The target is protein FAM136A, from an arthropod. Its binding site is a long, mostly helical surface on which hydrophobic patches lie among glutamines and charged side chains. The binder is a 63-residue minibinder with two helices, the first of which supplies most of the interface.

Target sequence: MSDKAQQMVQDGIKDLIEKIDKDHLRKIQGEMHRCAAKCCDQTDLSLNEVHNCISKCSSEVSKAQNYMSNELANFQNRLERCAMQCQDDIRDKIGPNASEGDVDKFRNKYEDCIVKCADSHVKLLPTMLKRMKEMMGKGNYSGSA

Starting binder: MKKKKTIDDVIEEFIEALVDLFVSIYMLLLKFFGMLGGDDDDEIYEKLRAEYSKKFKRLFFRR

Predicted structure:
């Protein structure tokens, strides 16, 4: 049961990452490489100055990577809070003196609750993707503080 | 020596599944960022696994 839920989450995230790559990250990475090539074309720069020039070309790639990491961290945090709520709700119903029958009941209810957490959060991925495309298309993630 | 399963044993099984999921997602992100593919991928995996395992044991076993 949980293997199917894991696969659904993994496949959804992989698809989201691939779409962000195609529409945004690949373009920013190409700009980084063209920026680095322009640094090398500046024949009046010293060796250290060319190195420093190239080092600055990765700024937008790094900001986009950090933004993606933060969005995925937020998704993971919501999923883990959902799982913690499952634990709390079901543990409250069983009480402190769990029998072997209570352990089996906990397992079944917990697994069902976890599958619902995974399913509900997978359904959020299209909305998450839309938000990420909008933010990356505007570049807003680089200037907000 | 191992006793019958407890509620805590069920939670630990779930934690291991959650660790596997989140580690796999982060490794996919690192691969996508071009930060994997060297000979040290196994070391990166084990470090992430240990960090997620520590985090989730703290969150799910607060006492």

All structures and binding outcomes described here come from computation rather than measurement. Each mutant is made from the best design so far and compared with it, and replacements are always in the binder.

If the binder undergoes D20N/Y52F, its complex with the target is predicted to form about as readily. Position 20 only grazes target Q6, whether acid or amide. Removing the Y52 hydroxyl ends a hydrogen bond to target Q76, but the ring packs there and binder Y26 picks up a bond to the same glutamine, which may compensate. The starting design is kept.

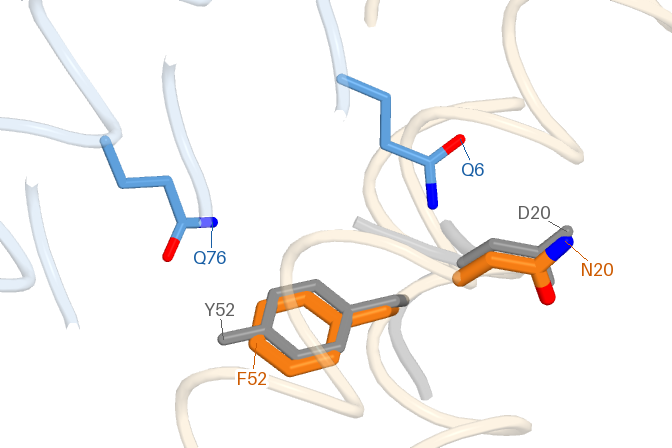
D20N/Y52F beside target Q6 and Q76, with old side chains in gray, new ones in orange and target residues in blue. In every panel, a dashed line is a polar contact in that particular model; a bond that most other predictions lack is treated as absent in the text.

For L28F, the predicted result is parity with the starting design. Leucine and phenylalanine both rest against target K14 and I17, so the larger ring finds no new partner. Leucine stays.

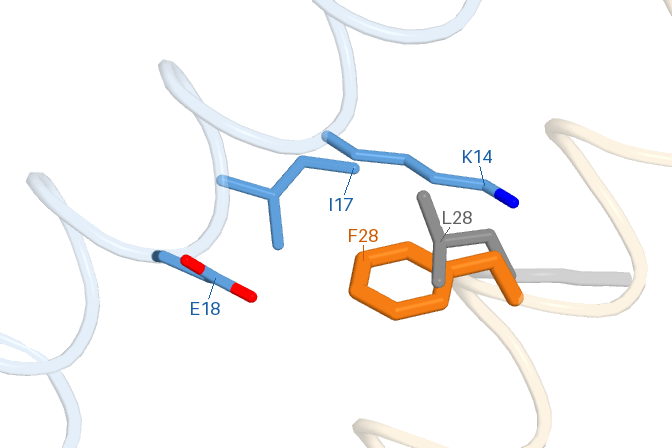
L28F with target K14, I17 and E18.

With D8E, modelled binding comes out about equal. Glutamate is one methylene longer than aspartate and makes the same salt bridge to target R91, suggesting that this charge pair tolerates either reach. D8 is retained.

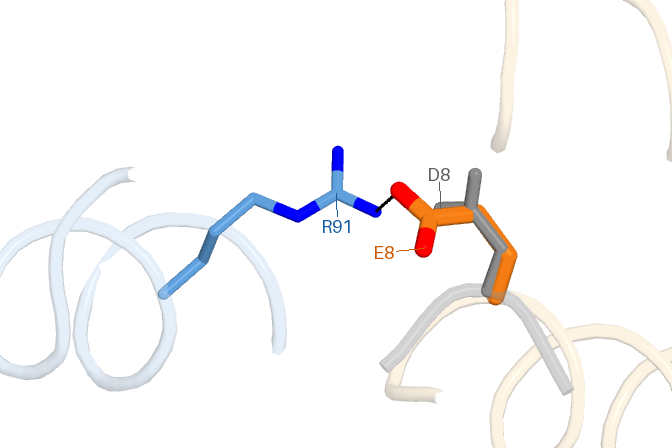
D8E with target R91.

The I25L mutant is expected to gain affinity. In the first helix, isoleucine lies against target I13, whereas leucine reaches target V9, Q10 and L72 as well. Binder L29 also gains contact with target M68. The two side chains are isomers, so the benefit probably comes from shape: branching farther from the backbone seems to fit this largely hydrophobic patch better. I25L is carried forward.

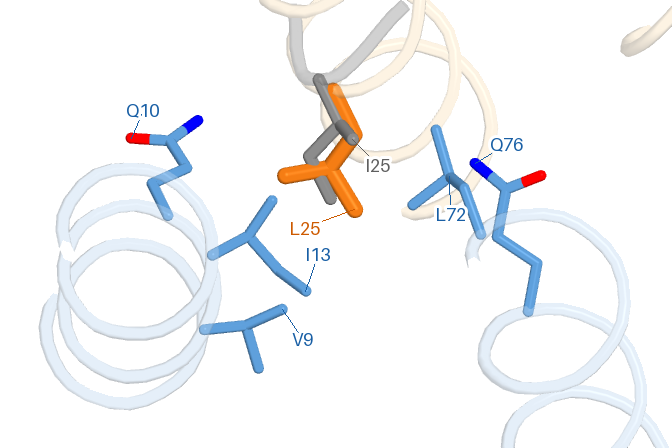
I25L among target V9, Q10, I13, L72 and Q76.

Computationally, the binder carrying K5A/L21R/L29A binds far less favorably than the best design so far. K5A removes a positive charge near target R107, which should relieve repulsion. However, R21 trades leucine's packing against target M1, V9 and Q10 for contact and a hydrogen bond with target Q6. A29 only brushes target L72, where leucine also covered I17, M68 and S69. Lost hydrophobic packing is the likely cost, though it cannot be assigned to one replacement. None is kept.

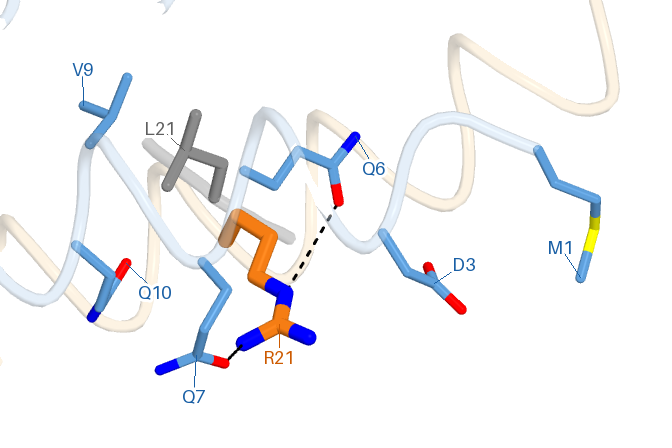
L21R with target M1, Q6, V9 and Q10.

With F14Y/L29I/F33M, the complex is predicted to form much less readily. Y14 hydrogen-bonds to target E111 but leaves target M1, A83 and I114. I29 retains only target L72, and M33 keeps target Q65 while losing M68. Packing thins at several points along the first helix, and the new polar bond apparently cannot make up for it. The mutant is discarded.

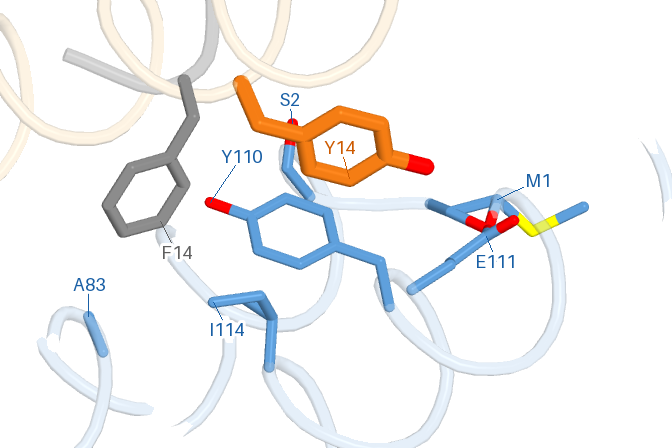
F14Y with target M1, A83, Y110, E111 and I114.

For L21M, the computed result is a loss relative to the best design so far. Methionine still meets target V9 and Q10 and exchanges target M1 for Q6. Nearby, however, binder S24 loses its hydrogen bond to target Q10, and binder L25 loses target V9 and L72. The longer, unbranched chain may unsettle its neighbors even though it is hydrophobic. L21 stays.

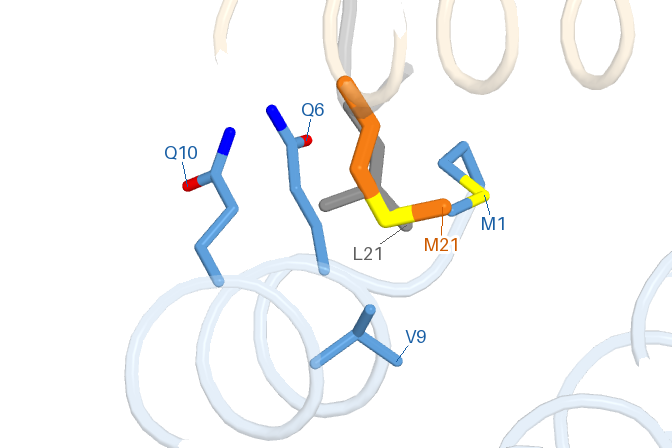
L21M with target M1, Q6, V9 and Q10.

With L28I/F60Y, predicted binding comes out far weaker. I28 keeps target K14 but loses I17. In the second helix, Y60 leaves target A83 and M84 and lies against target Q87 and R91, while the salt bridge from binder D8 to that arginine disappears. A hydroxyl may suit the nonpolar patch poorly, but neither replacement is tested alone. Both are dropped.

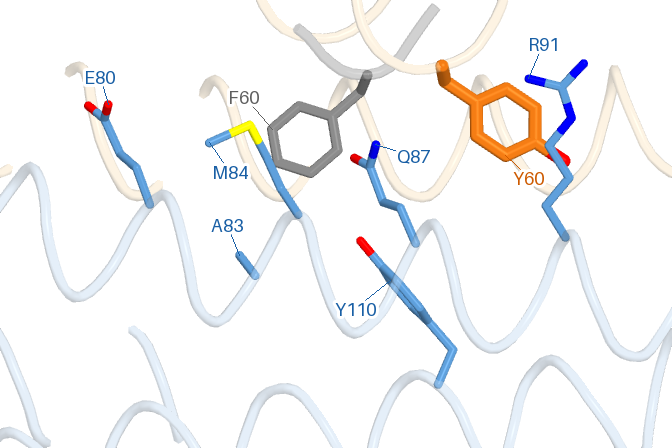
F60Y with target A83, M84, Q87 and R91.

The I11M/F56K mutant is expected to lose a great deal of affinity. M11 gives up target F106 while reaching target I90, R91 and Y110, and K56 adds a salt bridge to target E80, where phenylalanine simply packed. Elsewhere, binder F14, S24 and L25 lose their respective contacts with target A83, Q10 and V9. New local interactions may therefore come at the expense of the wider fit. Neither replacement is kept.

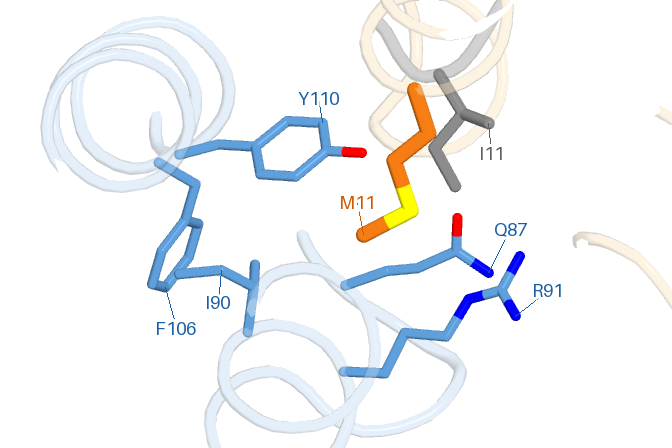
I11M with target Q87, I90, R91, F106 and Y110.

In the computation, L21W/K55H binds much less favorably. Tryptophan reaches target Q6 and L79 and loses M1, and binder S24 and L25 again let go of target Q10 and V9, as they do with methionine at position 21. H55 turns a salt bridge to target E80 into a hydrogen bond and packing. Extra bulk and a lost charge pair could both contribute, and the mutant is set aside.

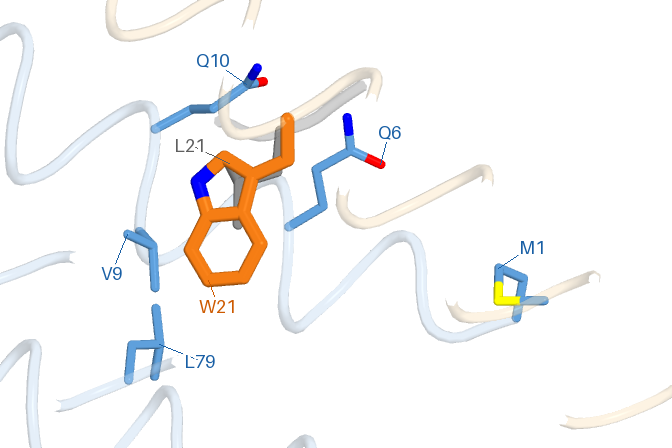
L21W with target M1, Q6, V9, Q10 and L79.

If the binder undergoes K5E/F32R/S53A, the complex is predicted to form more readily. In the binder's opening loop, E5 turns repulsion from target R107 into a salt bridge, although it sits near the like charge of target D104. R32 preserves phenylalanine's packing against target I17, D21 and L25, adding a salt bridge to D21 and a hydrogen bond to target Q29. Arginine can do both jobs because its charged tip sits on a long hydrocarbon stem. Position 53 has no lasting target contact in either form. Better charge matching plausibly explains the gain, and all three replacements are carried forward together.

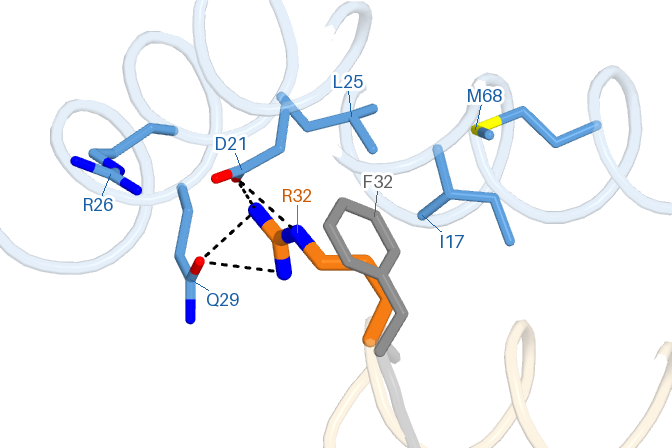
F32R with target I17, D21, L25 and Q29.

For L28M, the prediction is parity with this new best design. Methionine keeps leucine's contact with target K14 and adds target Q10, with no evident benefit. Leucine is retained.

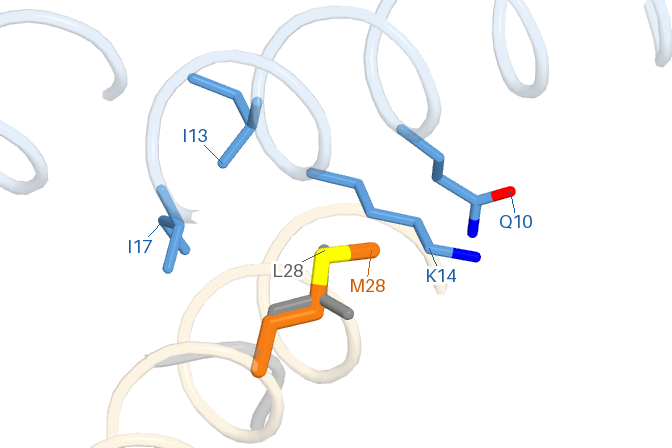
L28M with target Q10, I13, K14 and I17.

With M35L, computed binding comes out about the same. Either side chain at this loop position only skims target Q65, so there seems little to gain or lose. M35 stays.

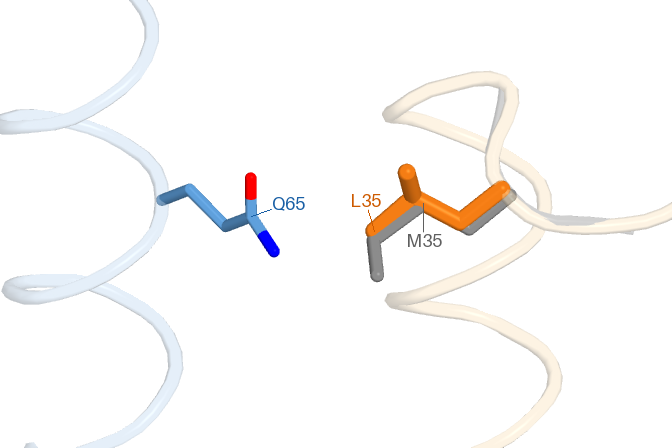
M35L with target Q65.

The F14I/L28K mutant is expected to keep about the same affinity. The smaller I14 holds target Y110 but loses A83 and I114, while K28 lies along target Q10 as well as K14. Binder L59 gains target E80. The contacts do not clearly explain why shrinking position 14 is tolerated, and the result cautions against blaming the earlier F14Y/L29I/F33M loss on those lost ring contacts alone. Neither replacement is adopted.

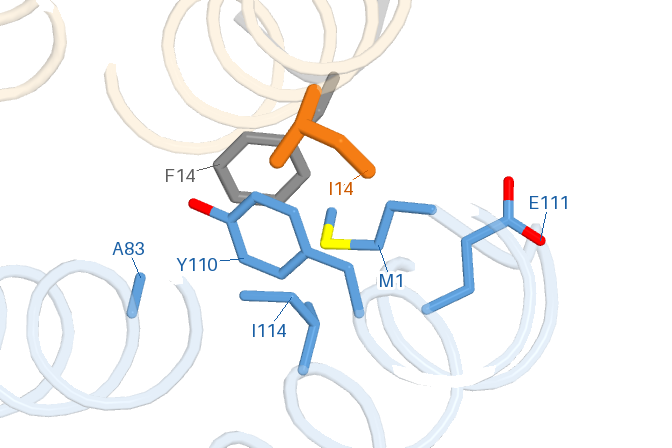
F14I with target A83, Y110 and I114.

Computationally, the binder carrying F56L binds comparably to the best design so far. Leucine rests against target E80 as phenylalanine does, suggesting that this second-helix position needs no aromatic ring. Contacts around binder F22, S24 and Y26 rearrange, with both gains and losses. F56 remains.

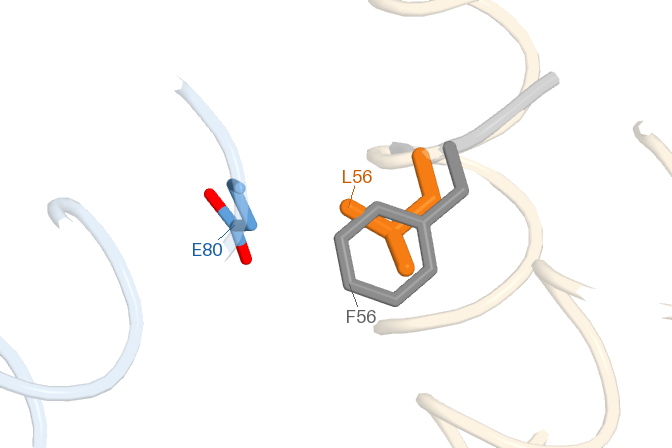
F56L with target E80.

After Y26R/F33I, the complex is predicted to form about as readily. R26 keeps tyrosine's contact with target L72 and adds hydrogen bonds to target S69 and Q76. I33 holds only target Q65, giving up target L25, V61, A64 and M68, and the salt bridge of binder R32 moves from target D21 to E18. Polar gains may offset lost packing, so neither replacement is necessarily neutral alone. The pair is not kept.

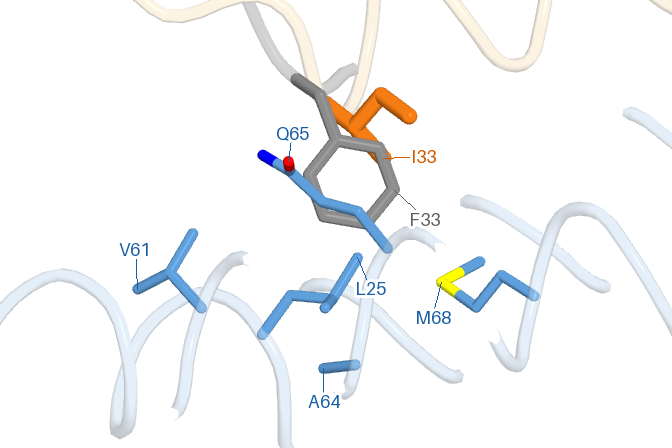
F33I with target L25, V61, A64, Q65 and M68.

For Y26Q/F61L, the predicted result is a gain over the best design so far. Q26 exchanges tyrosine's packing against target L72 for a hydrogen bond to target Q76, a natural pairing because each amide can both donate and accept. Position 61 makes no persistent target contact before or after, while nearby binder L59 gains target E80. The new bond is a plausible cause, but an indirect effect of L61 cannot be excluded. Both are carried forward.

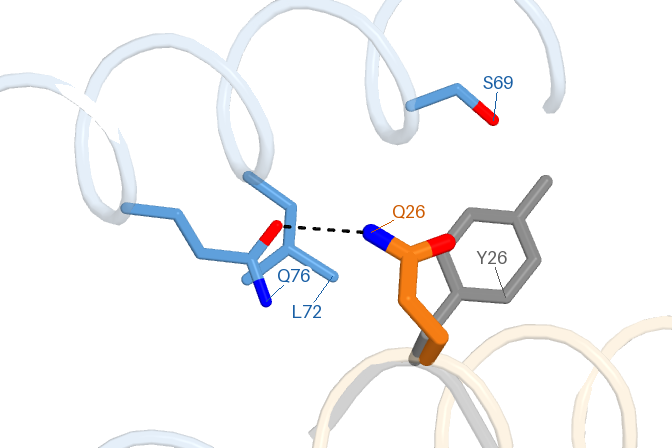
Y26Q with target S69, L72 and Q76.

With E5W, modelled binding comes out about equal. Tryptophan makes only glancing contact with target V103 and R107, so the salt bridge to R107 disappears, along with the repulsion from target D104. These effects may cancel, and the bridge appears dispensable. E5 stays.

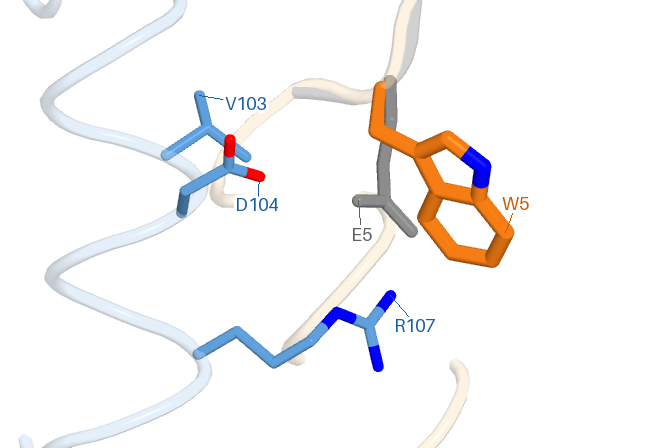
E5W with target V103, D104 and R107.

The best design overall carries K5E/I25L/Y26Q/F32R/S53A/F61L. It is predicted to bind far better than the starting design, and its interface is modelled with confidence.

Final binder: MKKKETIDDVIEEFIEALVDLFVSLQMLLLKRFGMLGGDDDDEIYEKLRAEYAKKFKRLFLRR

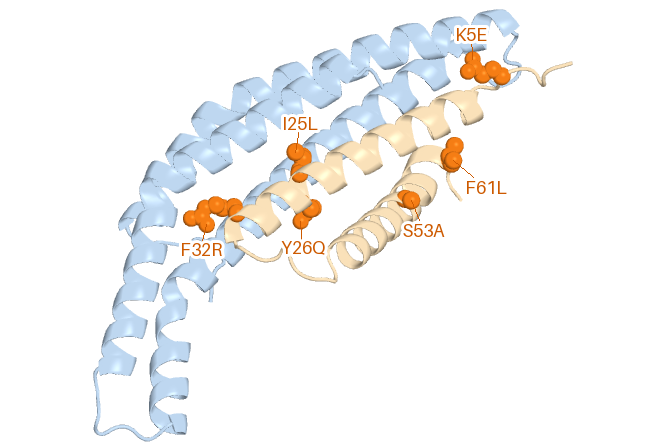
The whole final complex, with the target in pale blue, the binder in pale orange and side chains that differ from the start as orange spheres.

Against this target, the predictions favor a long hydrophobic helix face bordered by well-matched polar groups. At its center, binder L21, L25 and L29 cover target V9, Q10, I13, M68 and L72. Leucine outperforms methionine at 21 and isoleucine at 25 in single replacements, making these the clearest preferences. Binder I7, V10 and I11 extend the face over target F106, F14 meets target Y110, and F33 covers the patch around target V61 and M68. From the second helix, F60 rests on target A83 and M84.

Around this face, the favored design places an acid of either length at position 8 for target R91, arginine at 32 for target D21 and Q29, glutamine at 26 for target Q76, and lysine at 55 for target E80. The evidence for the last three comes only from combined replacements. Binder positions 5, 28, 35 and 56 each tolerate at least one alternative side chain.

The predictions disfavor the combinations that put a charged or bulky residue at 21, shrink or rebranch L29, add a hydroxyl to F60, or pair methionine at 11 with lysine at 56. They favor adding polar contacts where the central hydrophobic packing stays intact.